# Mutational analysis of an antibody Fv against a DUF7660 protein

The target is a DUF7660 domain-containing protein from Bacteroidota, and the sequence used here may be a single domain of it.

Target sequence: MTRKDFIEVVKNLNTDLRKNPDKWENNSLNDYLEAISRYTEEIQAFYDNTNQNINSEIPSWKIFADILKGASIYE

The site is mostly helical. One stretch carries target Tyr39, Phe46, Asp48, Asn49 and Thr50 and leads into a loop at Asn51 and Gln52. Another carries target Asp66, Lys69, Gly70 and Ile73, followed by Tyr74 in a loop.

Starting Fv: VH: QVQLVQSGAEVKKPGSSVKVSCKASGGTAKVLGVSWVRQAPGQGLEYLGYIIDLFGLTNYNEKFKGRVTITADKSTSTAYMELSSLRSEDTAVYYCARLDLGLGPEGTLFDVWGQGTMVTVSS VL: DVVMTQSPLSLPVTLGQPASISCRSSQSLVSNTGVTYLNWFQQRPGQSPRRLIYKASNRASGVPDRFSGSGSGTDFTLKISRVEAEDVGVYYCMQDNALPWTFGQGTKLEIK

Co-folded model of the target and the binder:
């Protein structure tokens, strides 16, 4: 995943929030930022459960994008 | 309660394709991902693949050699499974089931199942 | 592919008696983080499958406590402490430690 791909992910998340706010668990800024911090801690389990063989201790644009996506629904 | 409601039974000829839908509804219809599983008459269960559309993640069982395509439409909360180049051996009930794999170490799979869609392939 | 082998394939049981179903995998189901990726499902006649056990020993929500899962590595067991009439059906183990995910061939539980 490139830096340009990451920008597109963020743009798509913004569009999705405008069109489908009821589908987001965390649809206020405060809730979303809090969810980002919690999901960053937990995302390794997602990679393990989906058999992706990814180490979340090594930062990448893909991991950052996945955190932002998951934070929309993470309780 | 979340429910997965599938499209109706289909009768198909060999060489054609089938597309089965799986719509999430009810409760707070919260569906992270969907997997597809089939069961031939009197037989066991066989994994086809999964989609977790939020993450752009799909997986397909290579046994089907690219004949399976799984997609999702977030706006309608509906997942689809398309099986192409149908053979008589593809006659089965096709199930969708919910995946909850992105919510930490307790991520579970197949906790909610659709009612099944009978696909019959005959000449 | 990970091969899942169940035993027995047919299990007649008297009401109120215990039942035990074995499942063996062709390779370890323990992940690098120590999690065991083994599930049990029940399929009653004419119904969709229902999850009973996940991660080897955790009972799914709404599953009666007469069902329990145990085992490690490659050898797993589903136990029913007292079989009831509603327990009739086919039981499947399934691994989600490696793709493609694979099921055992099923164990048909019948009341004799």
């Amino acid at each position: 995943m490139t830096r340009k791909d990451f920008i597109e992910v963020v743009k798509n998340l913004n569009t999705d929030l405008r069109k489908n706010p009821d589908k987001w668990e965390n649809n206020s800024l405060n809730d979303y930022l809090e969810a980002i911090s919690r999901y960053t801690e937990e995302i390794q389990a997602f990679y393990d459960n989906t058999n992706q063989n990814i180490n979340s201790e090594i930062p990448s644009w893909k991991i950052f994008a996945d955190i932002l996506k998951g934070a929309s629904i993470y309780e | 309660q979340v429910q997965l409601v599938q499209s109706g039974a289909e009768v198909k000829k060999p060489g054609s394709s089938v597309k089965v839908s799986c719509k999430a509804s009810g409760g707070t219809a919260k569906v992270l991902g969907v997997s597809w599983v089939r069961q031939a008459p009197g037989q066991g269960l066989e994994y086809l693949g999964y989609i977790i559309d939020l993450f752009g993640l799909t997986n397909y069982n290579e046994k089907f050699k690219g004949r399976v395509t799984i997609t999702a439409d977030k706006s309608t909360s509906t997942a689809y499974m398309e099986l192409s180049s149908l053979r008589s051996e593809d006659t089965a009930v096709y199930y969708c089931a919910r995946l909850d794999l992105g919510l930490g170490p307790e991520g579970t799979l197949f906790d909610v199942w659709g009612q099944g869609t009978m696909v019959t392939v005959s000449s | 592919d990970v091969v899942m082998t169940q035993s027995p394939l047919s299990l007649p049981v008297t009401l109120g008696q215990p039942a035990s179903i074995s499942c063996r995998s062709s390779q370890s189901l323990v992940s690098n983080t120590g999690v065991t990726y083994l599930n049990w499902f029940q399929q009653r006649p004419g119904q969709s499958p229902r999850r009973l056990i996940y991660k080897a020993s955790n009972r799914a929500s709404g599953v009666p406590d007469r069902f329990s899962g145990s085992g490690s590595g490659t050898d797993f067991t589903l136990k029913i402490s007292r079989v009831e009439a509603e327990d009739v059906g086919v039981y499947y183990c399934m691994q989600d430690n490696a793709l493609p995910w694979t099921f055992g061939q099923g164990t048909k539980l019948e009341i004799k």

Numbering runs sequentially along each chain and follows no antibody scheme. Binder residues are labelled heavy or light. The structures are predictions, and every effect on binding comes from scoring those modelled interfaces, with nothing measured. Each variant is built on and compared with the reference, the best design at that point.

## 1. Heavy L101T and F110L

Heavy L101T and F110L, both in CDR-H3, give a predicted gain and become the reference. Heavy Thr101 keeps the leucine's backbone hydrogen bond to target Asn49 and its contact with Thr50, but no longer packs against Asn49. Heavy position 110 has no stable target contact before or after. Elsewhere, heavy Leu103 reaches target Gly70, while light Thr33 and Tyr37 engage target Asp48. The loops may be settling differently, but neither mutation can be credited alone.

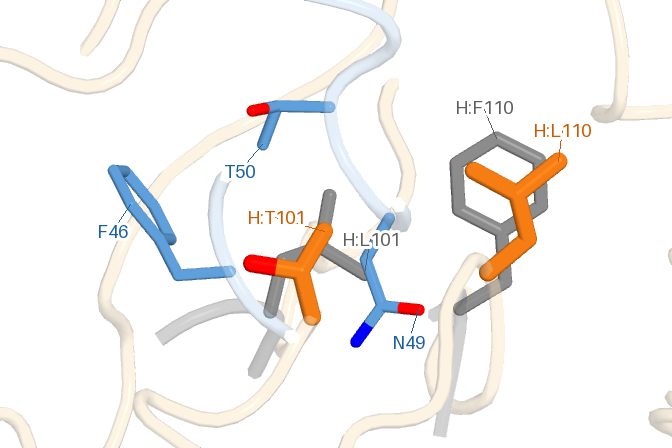
Heavy L101T and F110L with target Phe46, Asn49 and Thr50, showing old side chains in gray, new ones in orange and target residues in blue. Only one of the repeated predictions is pictured each time, with dashes for its possible hydrogen bonds; the text counts only contacts that most of the models share.

## 2. Heavy T101D and G102Y

With heavy T101D and G102Y, predicted affinity falls. Heavy Tyr102 rests against target Phe46, which the glycine only grazed, and makes a backbone hydrogen bond to Asn49. Heavy Asp101, however, gives up the threonine's contacts with target Thr50 and largely with Asn49, and heavy Leu103 leaves target Gly70. A poorly paired charge or the bulky ring could be responsible. The reference stands.

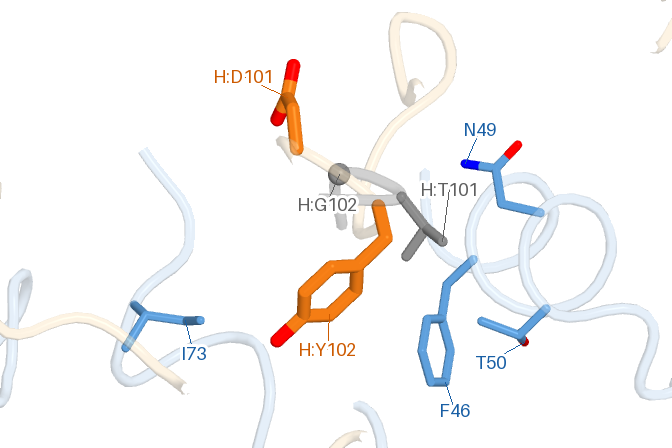
Heavy T101D and G102Y with target Phe46, Asn49, Thr50 and Ile73.

## 3. Light Y37H

Light Y37H, in CDR-L1, ranks level with the reference and is not kept. Light Tyr37 lies against target Asp48 and Asn49 and hydrogen-bonds to the latter, whereas histidine retains only the packing with Asn49. Heavy Lys30 meanwhile gains a salt bridge to target Glu75. The tyrosine's hydrogen bond appears dispensable.

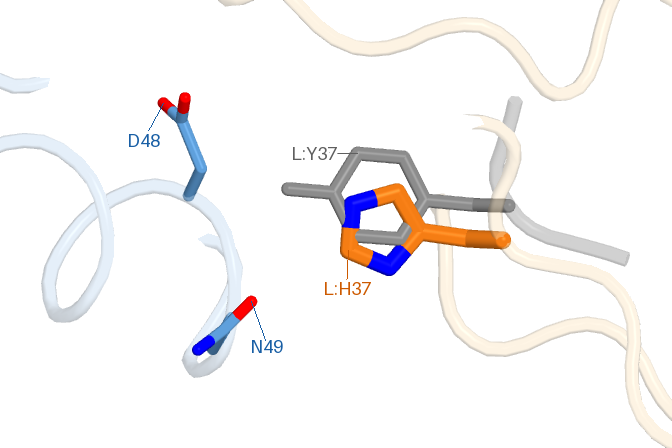
Light Y37H beside target Asp48 and Asn49.

## 4. Heavy F55G

Heavy F55G, in CDR-H2, is predicted to be severely damaging. Heavy Phe55 bridges both helical stretches, touching target Phe46, Asp66, Lys69 and Gly70. With glycine the Fv cannot be placed reliably, so there are no new contacts to interpret. Removing the ring probably takes away a hydrophobic anchor.

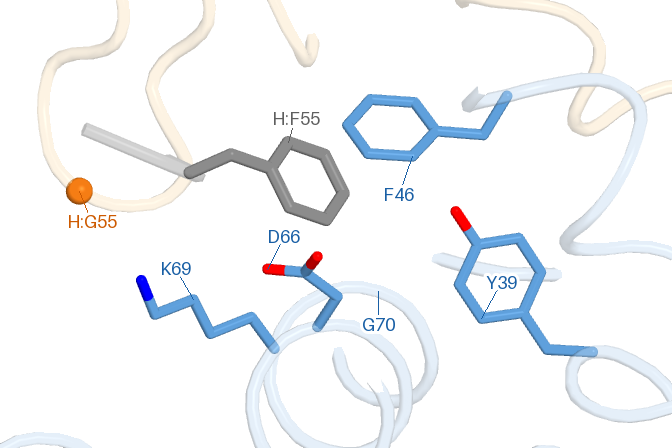
Heavy F55G with target Tyr39, Phe46, Asp66, Lys69 and Gly70.

## 5. Heavy G102I

Heavy G102I is expected to enhance affinity and joins the reference. Where glycine only brushed the surface, heavy Ile102 packs against target Phe46, Asn49 and Thr50, and its backbone hydrogen-bonds to Asn49. The neighbours adjust: heavy Leu103 trades target Gly70 for Phe46, and heavy Thr101 releases target Asn49 and Thr50. An aliphatic side chain plausibly fills space that glycine left empty.

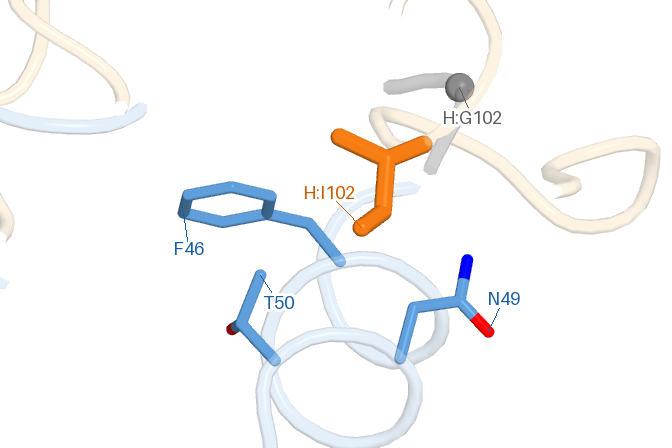
Heavy G102I with target Phe46, Asn49 and Thr50.

## 6. Heavy I102L and G107A

The CDR-H3 pair heavy I102L and G107A leaves predicted affinity essentially unchanged and is not adopted. Heavy Leu102 holds the backbone bond and packing with target Asn49 but loses Phe46 and Thr50, and heavy Pro105 slips off target Glu42. Heavy Ala107, like the glycine, only skims target Asn49. This suggests that the isoleucine's exact contacts matter less than having an aliphatic group against that asparagine.

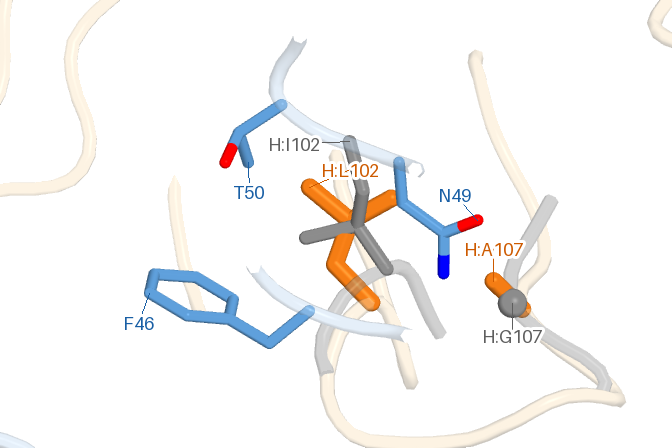
Heavy I102L and G107A with target Phe46, Asn49 and Thr50.

## 7. Heavy L57S

A large predicted loss follows heavy L57S in CDR-H2. Heavy Leu57 covers target Thr50 and Gln52, where the helix runs into the loop, and serine makes no lasting contact. Although both target residues are polar, their carbon atoms offer a packing surface that serine is probably too short to reach.

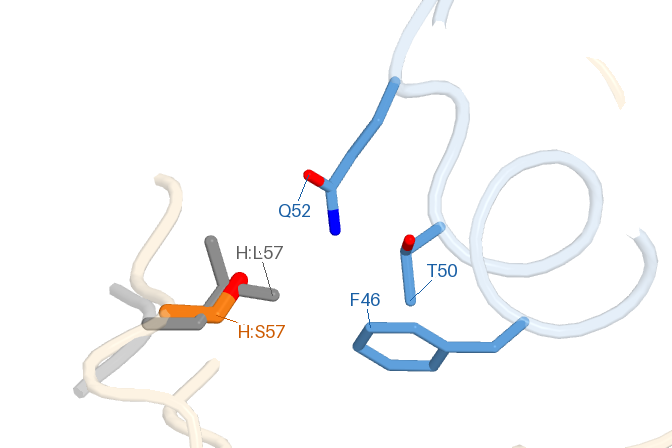
Heavy L57S with target Phe46, Thr50 and Gln52.

## 8. Heavy L103M and light W101H

The variant combining heavy L103M with light W101H ranks lower. Heavy Leu103 nestles among target Tyr39, Phe46, Ile73 and Tyr74, with a backbone hydrogen bond to Tyr39. Methionine makes only glancing contact with target Ala45, Phe46 and Asn49, and heavy Ile102 and Pro105 also lose packing. In CDR-L3, light His101 fails to keep the tryptophan's hydrogen bond to target Asn51. Either mutation could account for the result.

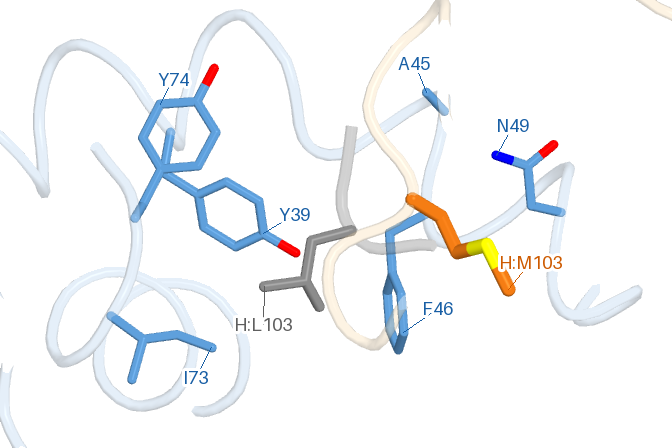
Heavy L103M with target Tyr39, Ala45, Phe46, Asn49, Ile73 and Tyr74.

## 9. Heavy L54R and light K55Q

Heavy L54R with light K55Q is predicted to be tolerated, without displacing the reference. In CDR-H2, heavy Arg54 preserves the leucine's packing against target Lys69 and Ile73, adding a salt bridge to Asp16 and a hydrogen bond to Ser72. In CDR-L2, light Gln55 loses a marginal contact with target Asn49. The new polar bonds may only repay the cost of taking these groups out of water.

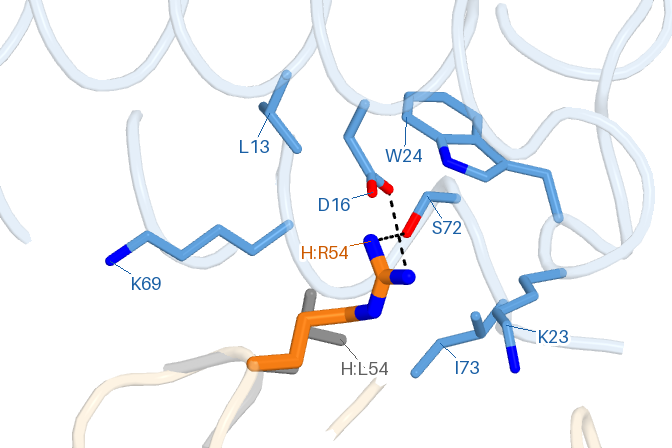
Heavy L54R with target residues including Asp16, Lys69, Ser72 and Ile73.

## 10. Heavy L54I and light N97L

Together, heavy L54I and light N97L are expected to reduce affinity. Heavy Ile54 still meets target Ile73 but loses Lys69, perhaps because it branches closer to the backbone. Light Leu97 in CDR-L3 retains the backbone bond to target Asn51. Heavy Ile102 also parts from target Phe46, and light Thr33 from target Asp48. The effects of the two mutations cannot be separated.

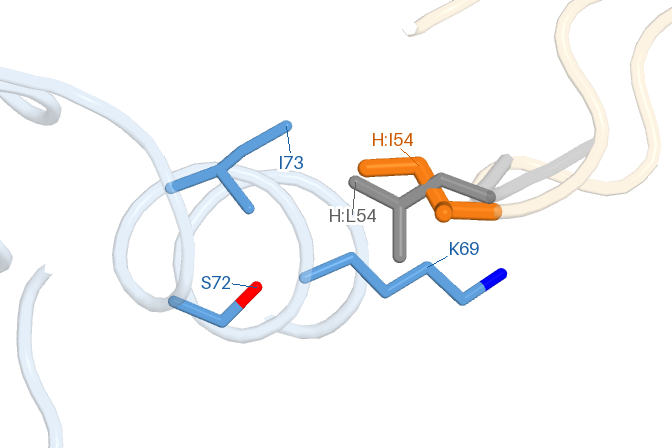
Heavy L54I with target Lys69, Ser72 and Ile73.

## 11. Light S31N

Predicted affinity holds steady with light S31N in CDR-L1, so serine stays. Light Ser31 has no persistent target contact, while the asparagine hydrogen-bonds to target Asp48. Light Thr33 loses its own bond to that aspartate, so one donor seems simply to replace another.

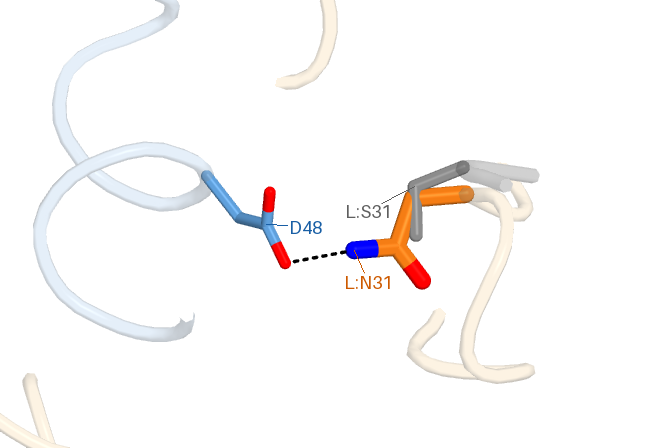
Light S31N beside target Asp48.

## 12. Heavy F55W

Heavy F55W ranks far lower than the reference. Tryptophan keeps the phenylalanine's packing with target Phe46, Asp66, Lys69 and Gly70, and adds hydrogen bonds to the backbone and side chain of Asp66. These contacts do not explain the loss. The larger ring may fit poorly in a space suited to a phenyl group.

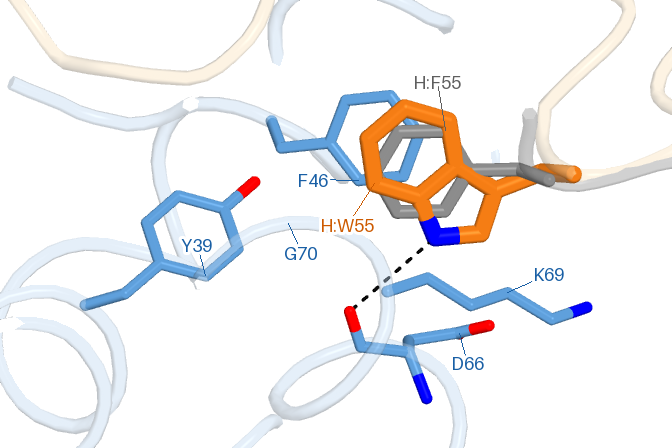
Heavy F55W with target Tyr39, Phe46, Asp66, Lys69 and Gly70.

## 13. Heavy L54S

Heavy L54S brings a predicted loss. Serine hardly reaches target Lys69 and Ile73, both of which the leucine covers. This single mutation supports a reading of variants 9 and 10 as well: heavy position 54 seems to need enough hydrocarbon reach to span both residues, as leucine and arginine do.

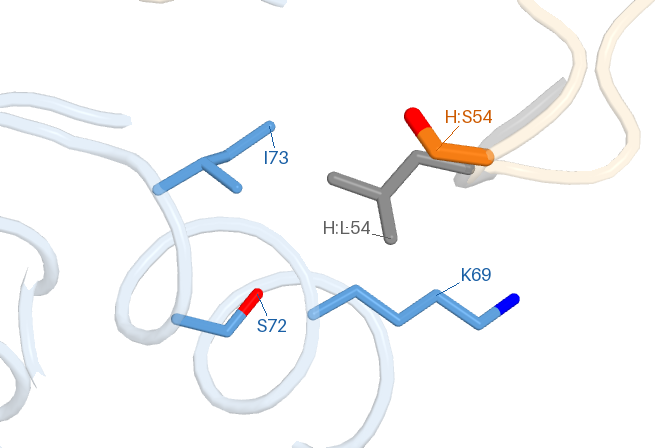
Heavy L54S with target Lys69, Ser72 and Ile73.

## 14. Heavy L103V and light W101S

With heavy L103V and light W101S, predicted affinity falls sharply. Neither smaller residue stays in touch with the target, so heavy position 103 abandons the hydrophobic patch around target Tyr39 and Tyr74, and light position 101 loses target Asn51. Heavy Tyr50, heavy Ile102 and light Thr33 also lose contacts. New ones, from heavy Leu57 to target Phe46 and from heavy Ser77 to target Lys23, suggest a shifted pose. As in variant 8, neither position is tested alone.

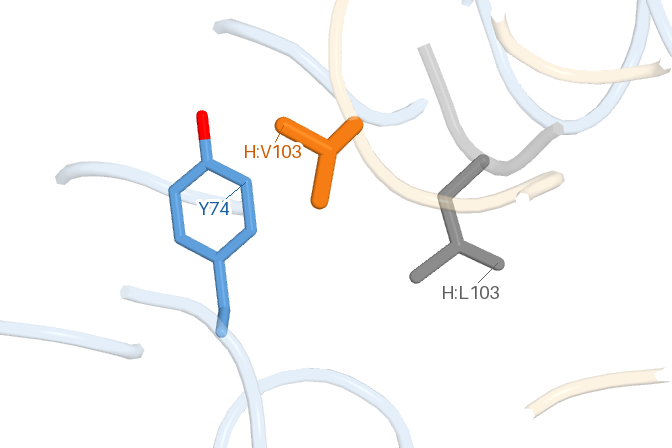
Heavy L103V with target Tyr74, the old binder superimposed on the new pose.

## 15. Light Y37R

Light Y37R is predicted to be neutral and is not carried forward. Arginine reproduces the tyrosine's hydrogen bond and packing with target Asn49, and heavy Tyr50 gains packing against target Thr50. Despite its positive charge, light Arg37 forms no salt bridge with target Asp48 and loses the tyrosine's contact there.

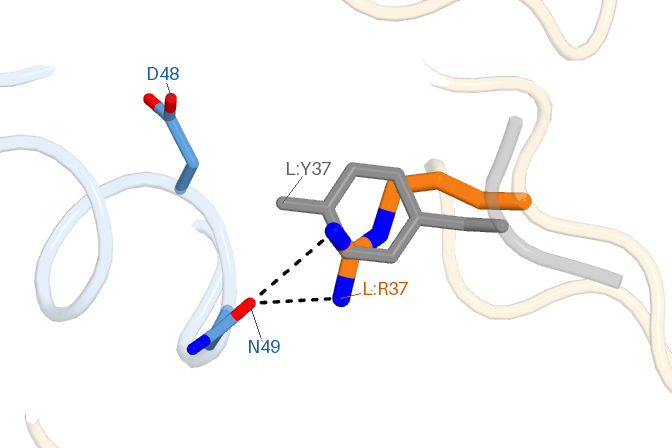
Light Y37R beside target Asp48 and Asn49.

## 16. Heavy F55Y

Heavy F55Y is expected to reduce affinity. Tyrosine still lies against target Phe46, Asp66 and Lys69 and adds hydrogen bonds to the backbone of Asp66 and Gly70, but the packing with Gly70 is gone. As with tryptophan, a larger, more polar ring appears to cost more than its hydrogen bonds return.

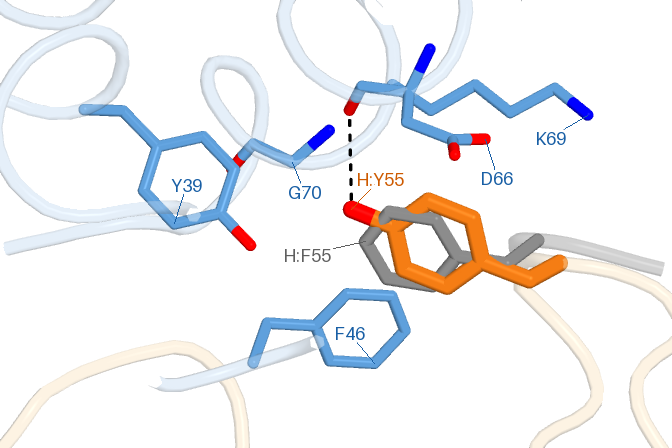
Heavy F55Y with target Tyr39, Phe46, Asp66, Lys69 and Gly70.

## 17. Light Y37K

Light Y37K is predicted to be advantageous and becomes the reference. Lysine exchanges the tyrosine's packing and its bond to target Asn49 for a hydrogen bond to the backbone of target Asp48. That residue lies near the C-terminal end of a helix, where exposed carbonyls can suit an ammonium group. Since arginine brings no gain, the geometry of lysine probably matters beyond its charge.

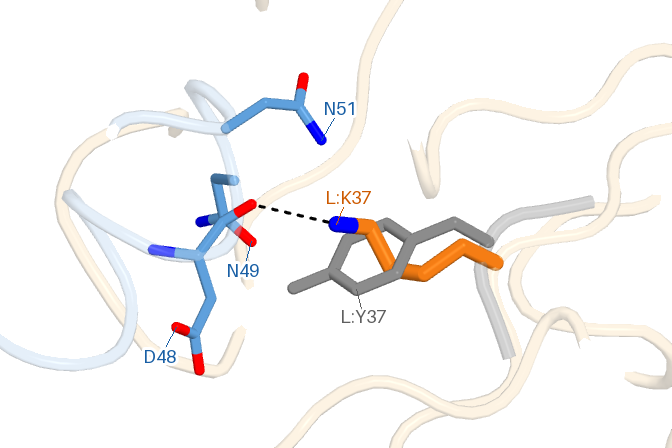
Light Y37K with target Asp48, Asn49 and Asn51.

## 18. Heavy L109Q

Heavy L109Q, in CDR-H3, ranks alongside the reference and is left out. The leucine has no regular target contact, whereas glutamine hydrogen-bonds to the backbone of target Asn49. This bond may be worth little more than the bonds to water it replaces.

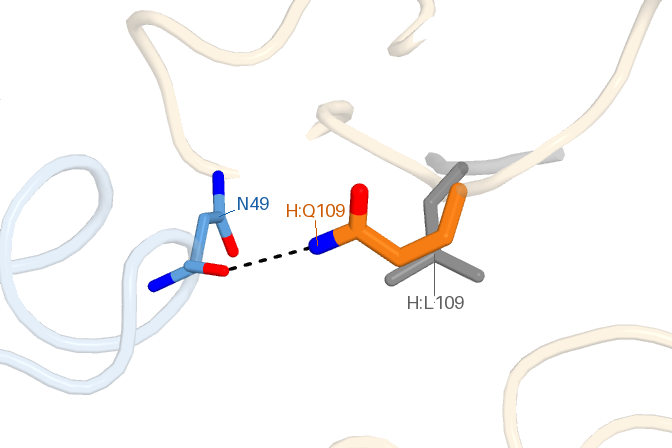
Heavy L109Q beside target Asn49.

## The resulting design

The best design is variant 17, which carries heavy L101T, G102I and F110L with light Y37K. It ranks far higher than the starting Fv, and its interface is predicted with confidence.

Final Fv: VH: QVQLVQSGAEVKKPGSSVKVSCKASGGTAKVLGVSWVRQAPGQGLEYLGYIIDLFGLTNYNEKFKGRVTITADKSTSTAYMELSSLRSEDTAVYYCARLDTILGPEGTLLDVWGQGTMVTVSS VL: DVVMTQSPLSLPVTLGQPASISCRSSQSLVSNTGVTKLNWFQQRPGQSPRRLIYKASNRASGVPDRFSGSGSGTDFTLKISRVEAEDVGVYYCMQDNALPWTFGQGTKLEIK

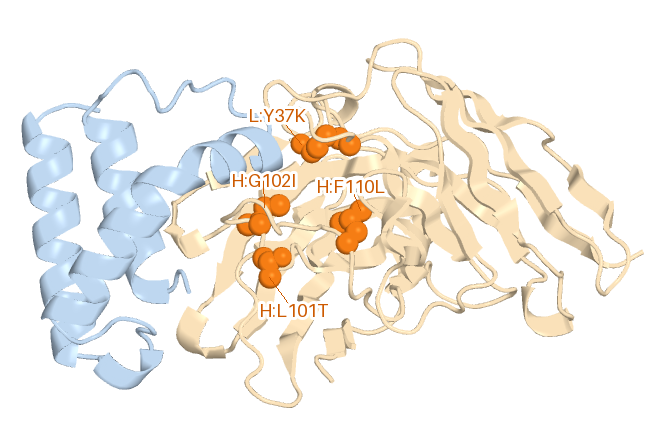
The final complex, with the target in pale blue, the binder in pale orange and side chains that differ from the start as orange spheres.

## What this target wants from a binder

The predictions favor well-fitted hydrophobic side chains on the heavy chain. In CDR-H2, heavy Phe55 bridges target Phe46 and the helix bearing Asp66 and Gly70, and it outranks glycine, tyrosine and tryptophan. Heavy position 54 needs the reach to cover target Lys69 and Ile73, and heavy Leu57 is strongly preferred to serine over target Thr50 and Gln52.

In CDR-H3, the models favor isoleucine, or probably leucine, at heavy position 102 against target Asn49. They also favor heavy Leu103 among target Tyr39, Phe46, Ile73 and Tyr74, with light Trp101 bonded to target Asn51, although these two are only tested together. Heavy Thr101 and Leu110 are likewise supported only as a pair. The light chain mainly serves the polar edge of the site, where lysine is the best residue tried at light position 37, reaching the backbone of target Asp48.

The predictions argue against trimming the hydrophobic contacts to serine or glycine, enlarging the ring at heavy position 55, or combining heavy Asp101 with Tyr102. Extra hydrogen bonds and salt bridges often bring no predicted gain, so preserving the heavy chain's hydrophobic fit comes first.